The surface covered by the binder ran from a cysteine-bearing pair of loops, across several short strands, to one face of a helix. It belonged to a YokU family protein from Bacillales, and the sequence used may be a single domain of that protein.

Target: MKCMWCDAEPIRESVKDCYWVAPDGKTAVQILEAPALDCPNCGQYVTESMSQRIEEALYLNDFFALGSKFRYEELINAPRINKFSNKG

The starting design was an 81-residue helical minibinder: SNVERRKALKELRELAKELRELVKKGEITRKGFLARHKKKFKELRKKYPGVPAREIVNILDAMANNYPRMGSEAAIEVAFQ

The two are predicted to dock like this:
Amino acid sequence: MKCMWCDAEPIRESVKDCYWVAPDGKTAVQILEAPALDCPNCGQYVTESMSQRIEEALYLNDFFALGSKFRYEELINAPRINKFSNKG
Amino acid sequence: SNVERRKALKELRELAKELRELVKKGEITRKGFLARHKKKFKELRKKYPGVPAREIVNILDAMANNYPRMGSEAAIEVAFQ
Repeated sequence: MKCMWCDAEPIRESVKDCYWVAPDGKTAVQILEAPALDCPNCGQYVTESMSQRIEEALYLNDFFALGSKFRYEELINAPRINKFSNKG
Repeated sequence: SNVERRKALKELRELAKELRELVKKGEITRKGFLARHKKKFKELRKKYPGVPAREIVNILDAMANNYPRMGSEAAIEVAFQ
């Protein structure tokens, strides 16, 4: 597996604490221990596929009770929000 | 050096501003957004070899992670913390 930035090999699986903007476009949340890769040259970065998974979870999952700082696992395991009435 | 670091940061902020406008207008795909980041990385590594790659990547990774919301001011603020 090679680094997406500098093409160095090998790189390792790791985790990264990172900031993301919530769906409202205004709120920053800190996601702890997000799955990442660790390059000896470039440091830690989140892959495109994992970034899209986090983005999807921020959009679809109800993380209100988690506040503005939470672990990746807490986000992924949060219940889905229902954007439509349940009384239909 | 601190001078090279400041120049690299200035170029990264200029990129962020340009990409914010493209995202707001719907004029750039996720693939194109990422390609612009990779191109800038290689450019800055060549231009400012004294700036550690990890410092550049830390900012670029934060910007890339927020592609769908890059039109917001918050995404820029997060990337440059």

All structures and effects on binding here were computed, and none was tested by experiment. Each candidate carried one or more replacements and was compared with the parent, the best design up to that point.

The first candidate, P68R/R69H, changed a binder loop. Pro68 had rested on the target's Glu55, and Arg69 had lain along target residues Val21 to Pro23, hydrogen bonding to their backbone. In this variant, predicted recognition of the target was better, and it became the parent. Arg68 formed a salt bridge with Glu55 and touched the target's Tyr59, while His69 hydrogen bonded to Tyr59 and packed against Val21, Pro23 and Gly25. These links to the target helix may have outweighed the backbone bonds lost by position 69 and the binder's Ser72, though neither replacement could be credited alone.

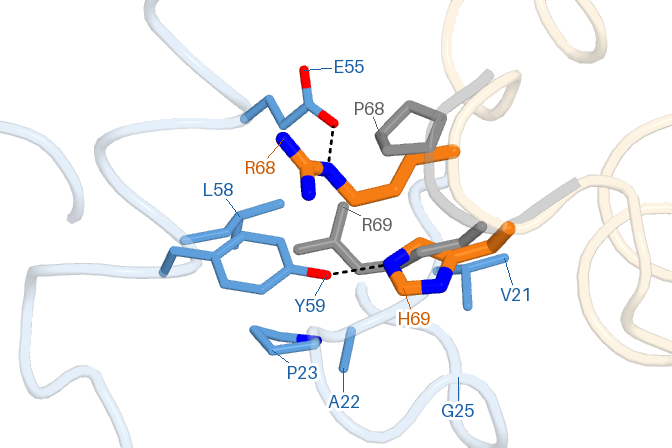
P68R/R69H beside target Val21, Pro23, Gly25, Glu55 and Tyr59, with old side chains gray, new ones orange and target residues blue. In every panel, a dashed line is a polar contact in that particular model; the text follows the consensus of the predictions, so the two can differ.

H37A shortened a binder side chain that had leaned on the target's Trp5. With this replacement, the binder was predicted to bind more readily, so the candidate became the parent, keeping P68R/R69H. Ala37 still touched Trp5. The binder's Lys38 reached target Met4 and its Arg30 met target Glu48 and Ser51, although Arg68 left Tyr59. Removing the ring perhaps let this binder helix settle more comfortably.

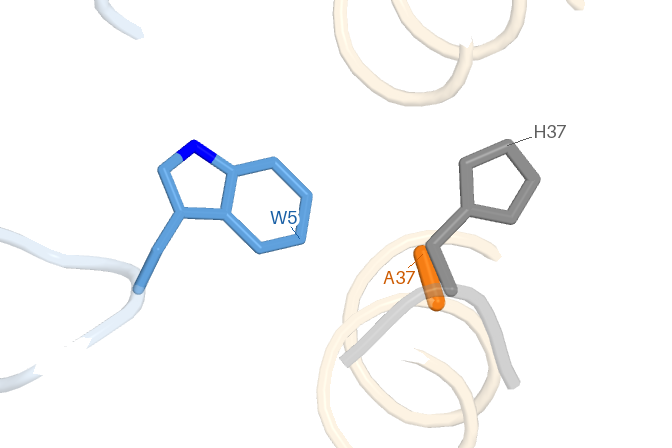
H37A beside the target's Trp5.

R30F put an aromatic ring in place of the arginine that packed on target Glu48 and hydrogen bonded to Ser51. Following it, the modelled complex was about equally stable, and the parent was kept. Phe30 touched only Glu48, which suggested that the bond to Ser51 was dispensable.

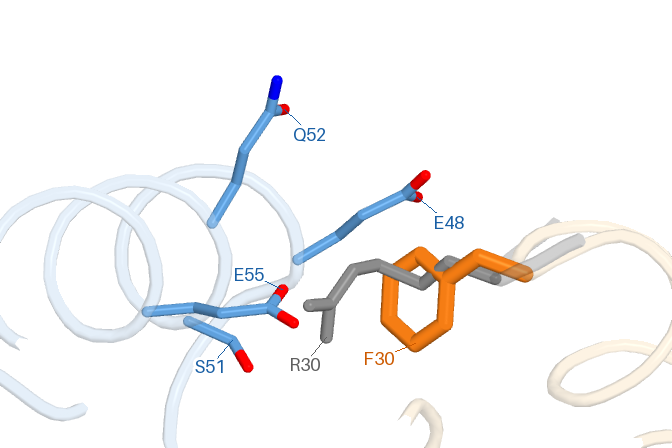
R30F near target Glu48, Ser51, Gln52 and Glu55.

R68K altered the binder's salt-bridge partner for target Glu55. It seemed to leave predicted affinity about where it was, and was not adopted. Lys68 kept the bridge, so either positive side chain apparently suited this acidic spot.

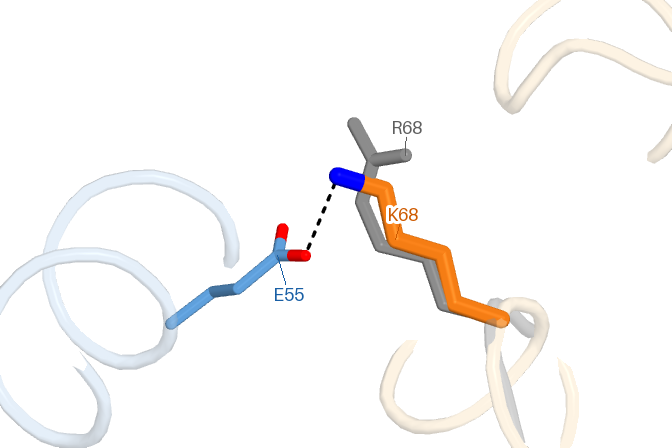
R68K beside the target's Glu55.

R30K/V57Y replaced both the arginine at target Glu48 and Ser51 and a valine that sat against target Trp5 and Cys42. This candidate's computed affinity was far lower than the parent's, and it was discarded. Lys30 hardly reached the target. Tyr57 added hydrogen bonds to Trp5 and the backbone of target Tyr45, but the binder's Phe41 lost Trp5 and Cys6, and its Ala53 lost Cys42. Since position 30 had tolerated phenylalanine, the likelier cause was a large ring at 57 displacing its neighbours.

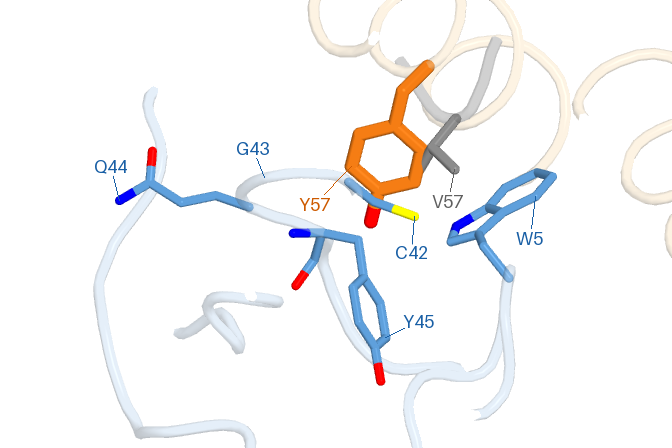
V57Y among target Trp5, Cys42, Gln44 and Tyr45.

R54Y changed an arginine that hydrogen bonded to the backbone of target Pro40, packed on Cys42 and Gly43, and made a backbone-to-backbone bond with Asn41. Under this replacement, the modelled interface became neither much stronger nor much weaker, and the parent stood. Tyr54 gave up Pro40 and Gly43 but held Asn41 and Cys42. A main-chain bond needs no particular side chain, which probably explained the tolerance.

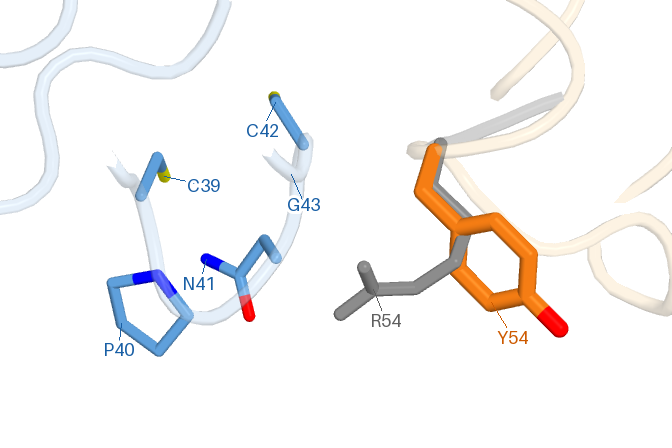
R54Y against the target segment from Cys39 to Gly43.

D61T removed an aspartate that formed a salt bridge with target Lys16, packed on Tyr45 and hydrogen bonded to the backbone of Val46. In this variant, predicted recognition was poorer, and it was dropped. Thr61 touched only Trp5, and the binder's Arg54 lost its bonds to Pro40 and Asn41. A short, neutral side chain presumably could not replace a carboxylate that served both a lysine and a backbone amide.

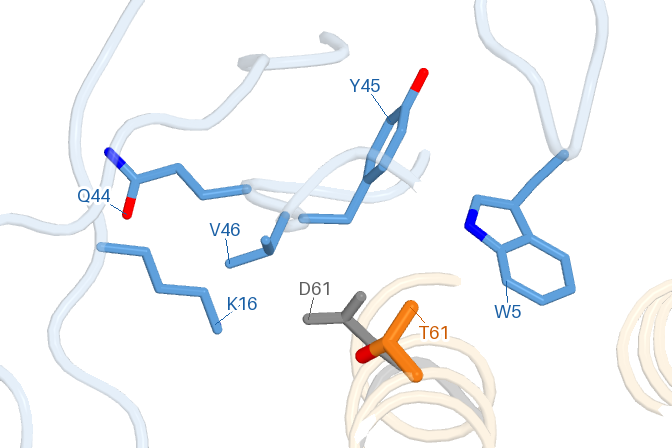
D61T near target Trp5, Lys16, Tyr45 and Val46.

R54M/V78W changed the arginine at target Pro40 to Gly43 along with a valine resting on target Tyr19. The binder was now expected to bind less readily, and the pair was rejected. Met54 kept the same contacts as the tolerated tyrosine. Trp78, however, touched target Ala28 instead of Tyr19, and the binder's Ala74 came away from Val21 and Lys26. That pointed to the tryptophan's bulk, without isolating it.

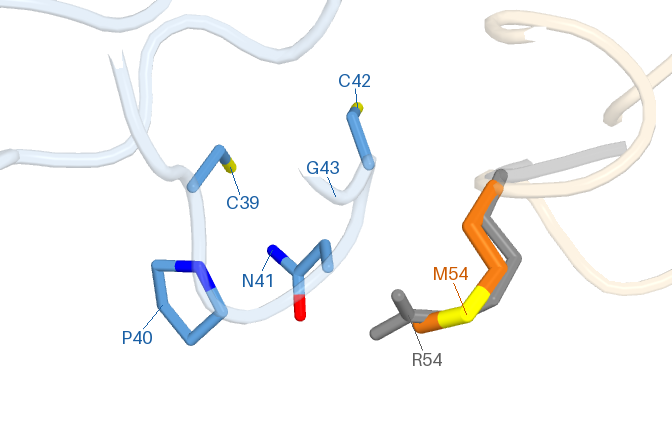
R54M beside target Pro40, Asn41, Cys42 and Gly43.

H69M replaced the histidine that packed on target Val21, Pro23 and Gly25 and hydrogen bonded to Tyr59. Following this change, the predicted complex was about as stable as before, so histidine stayed. Met69 retained Val21 and Pro23 without the bond, suggesting that covering these nonpolar residues was enough.

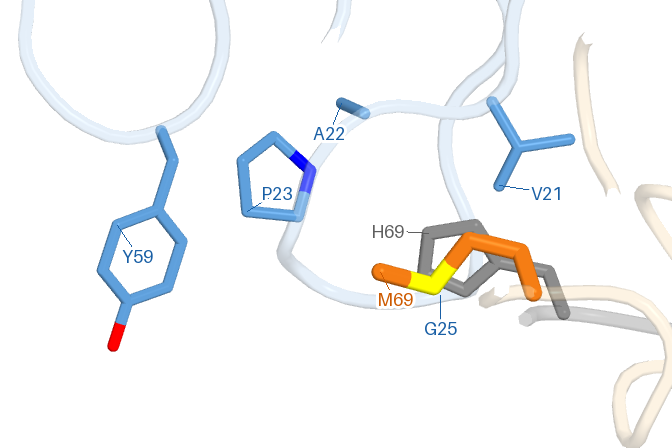
H69M near target Val21, Pro23, Gly25 and Tyr59.

V57M/Y67H changed the valine against target Trp5 and Cys42 and a tyrosine that only grazed target Glu55. The pair appeared to leave computed affinity much lower, and was set aside. His67 remained peripheral. Met57 spread onto target Gly43, Gln44 and Tyr45, while the binder's Ala53 lost Cys42 and Arg54 lost its bonds to Pro40 and Asn41. Even a flexible side chain at 57 may have been too long to let the helix sit close.

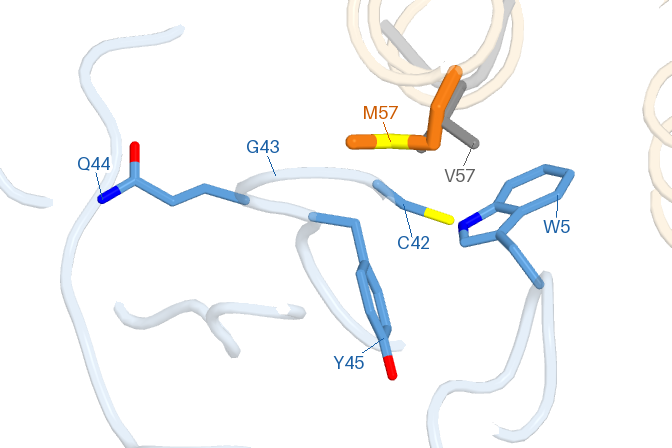
V57M among target Trp5 and Cys42 to Tyr45.

N66L replaced an asparagine that packed on target Val21 and hydrogen bonded to its backbone. The candidate's predicted affinity was lower than the parent's, and it went no further. Leu66 packed on target Trp20 and Val21 but made no hydrogen bond, and the binder's Ala74 lost Val21. Leucine is close to asparagine in size, so the likely cost was leaving the strand's backbone without a polar partner.

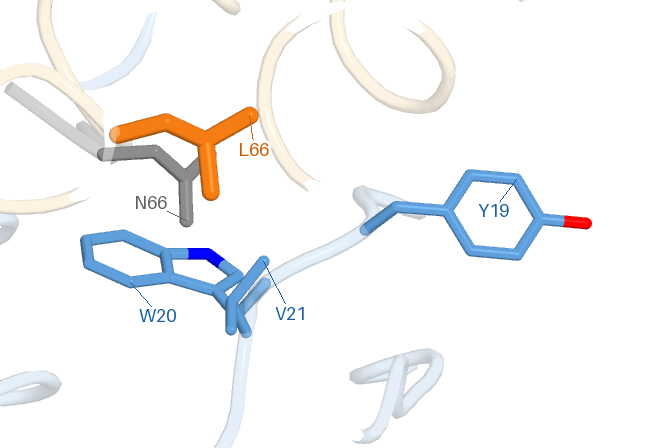
N66L beside target Tyr19, Trp20 and Val21.

R54W placed tryptophan where arginine had met target Pro40 to Gly43. Under it, the computed interface stayed about as strong, and the parent was retained. Trp54 preserved the main-chain bond to Asn41 and the packing on Cys42, so this position seemed to have room for large rings.

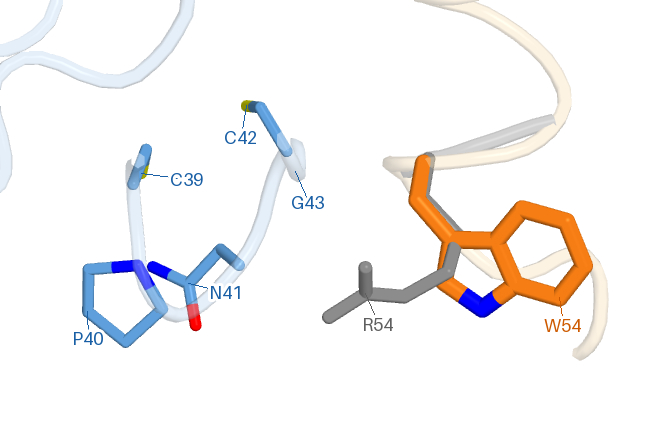
R54W along the target segment from Cys39 to Gly43.

K38F/V57H replaced a lysine lying on target Met4 and Trp5, and the valine against Trp5 and Cys42. In this variant, modelled recognition was far poorer, and it was abandoned. Phe38 kept the lysine's contacts. His57 hydrogen bonded to Trp5 and the backbone of Cys42 and Gln44, but the binder's Arg54 and Asp61 lost their bonds to the target backbone. As with tyrosine and methionine, new contacts at 57 came with losses nearby, consistent with crowding.

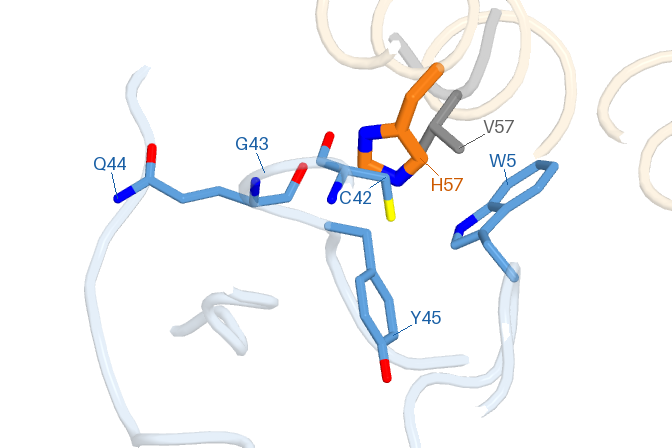
V57H among target Trp5, Cys42, Gln44 and Tyr45.

S72V changed a loop serine that, in the current parent, again hydrogen bonded to the backbone of target Gly25. With valine there, the binder was predicted to bind less readily, and serine was kept. Val72 merely packed on Gly25, while the binder's His69 lost Pro23 and Ala74 lost Val21. The small hydroxyl probably helped hold the binder loop against this target turn.

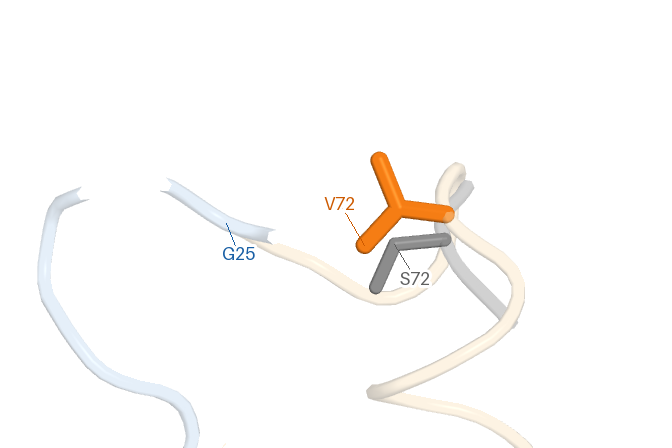
S72V beside the target's Gly25.

R54D/N66H changed the arginine at target Pro40 to Gly43 and the asparagine bonded to target Val21. Following these replacements, the modelled complex was much less stable, and neither was carried forward. Asp54 kept only Cys42, losing even the main-chain bond to Asn41. His66 bonded to the backbone of target Tyr19 instead of Val21. A carboxylate may have been unwelcome near backbone carbonyls, but either change could have contributed.

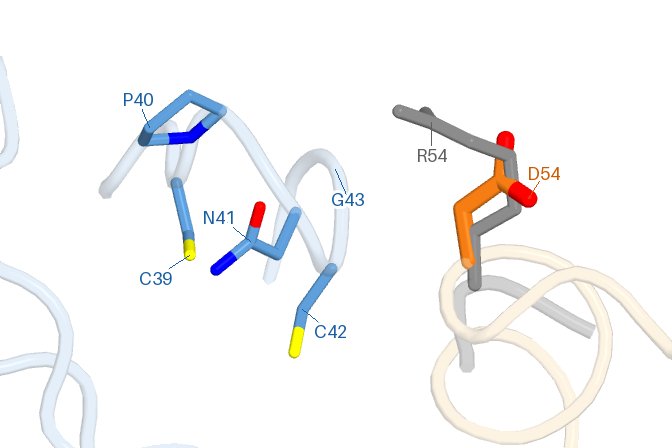
R54D beside target Pro40, Asn41, Cys42 and Gly43.

Y67L/V78I replaced the tyrosine grazing target Glu55 and the valine on target Tyr19. It seemed to leave predicted affinity roughly unchanged, so the parent remained. Leu67 made no lasting contact, while Ile78 kept Tyr19 and added Trp20, Val21 and Ala28. The contacts did not explain why this broader packing brought no gain.

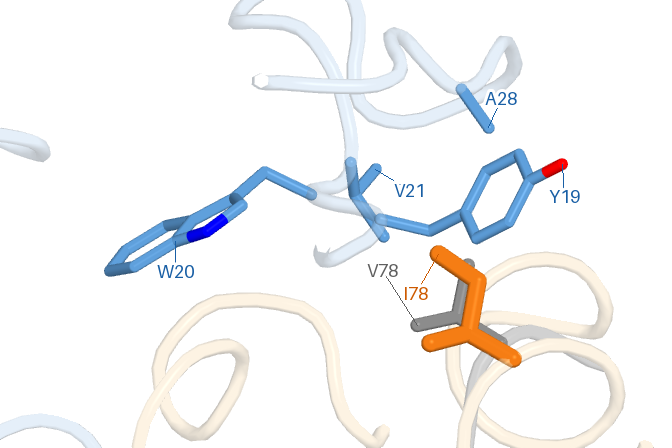
V78I among target Tyr19, Trp20, Val21 and Ala28.

R30H/D61Y changed the arginine at target Glu48 and Ser51 and the aspartate linking target Lys16, Tyr45 and Val46. This candidate's expected affinity fell far below the parent's, and it was rejected. His30 made no consistent contact, and Tyr61 packed on Tyr45 and Val46 with neither salt bridge nor hydrogen bond. Given the threonine result, losing the carboxylate was a likely cause, perhaps compounded at position 30.

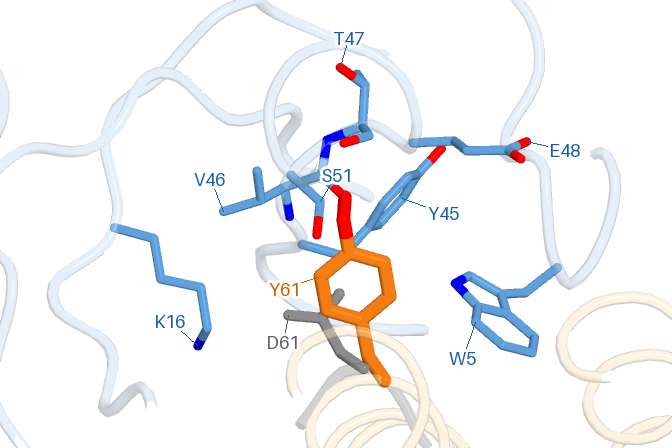
D61Y near target Lys16, Tyr45, Val46 and Glu48.

A53F enlarged an alanine that touched target Cys42. Under this replacement, the predicted interface was about as strong as before, and alanine stayed. Phe53 also reached target Cys6 and Asn41, but the binder's Phe41 lost Cys42, so one contact may simply have been traded for another.

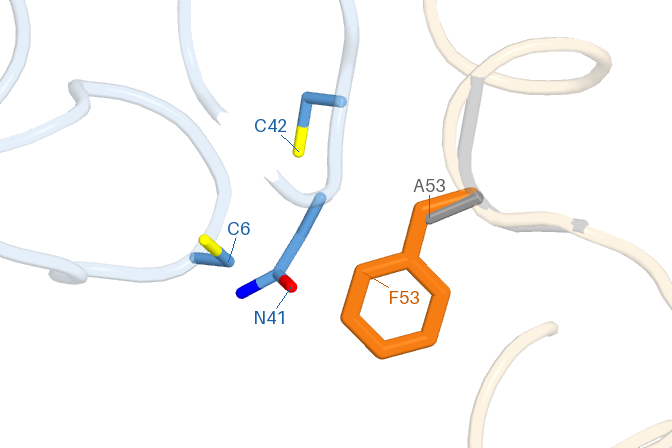
A53F beside target Cys6, Asn41 and Cys42.

The best design overall was therefore H37A/P68R/R69H. Its predicted binding was far better than that of the starting design, and its interface was modelled with confidence.

Final design: SNVERRKALKELRELAKELRELVKKGEITRKGFLARAKKKFKELRKKYPGVPAREIVNILDAMANNYRHMGSEAAIEVAFQ

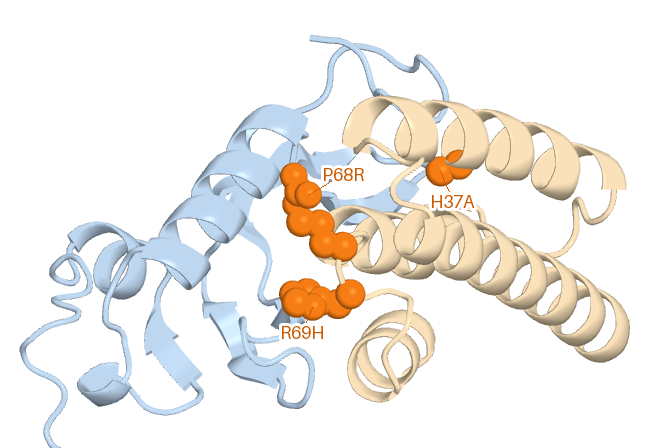
The final complex, with the target pale blue, the binder pale orange and the side chains that differ from the start as orange spheres.

The predictions favored compact, nonpolar packing around the target's Trp5 and Cys42, supplied by binder Ala37, Phe41, Val57 and Leu60. Alanine did better than histidine at 37, and every candidate that enlarged 57 fared far worse, though always alongside another replacement. They also favored precise polar partners: binder Asp61 for target Lys16 and the Val46 backbone, Asn66 for the Val21 backbone, and Ser72 for the Gly25 backbone. A positive side chain at binder position 68 suited target Glu55, histidine or methionine at 69 covered Val21 and Pro23, and valine or isoleucine at 78 suited Tyr19. Binder positions 30, 53 and 54 accepted aromatic rings without gain. The modelling argued against bulk at 57, against stripping the polar groups from 61, 66 or 72, and, less certainly, against aspartate at 54 or tryptophan at 78.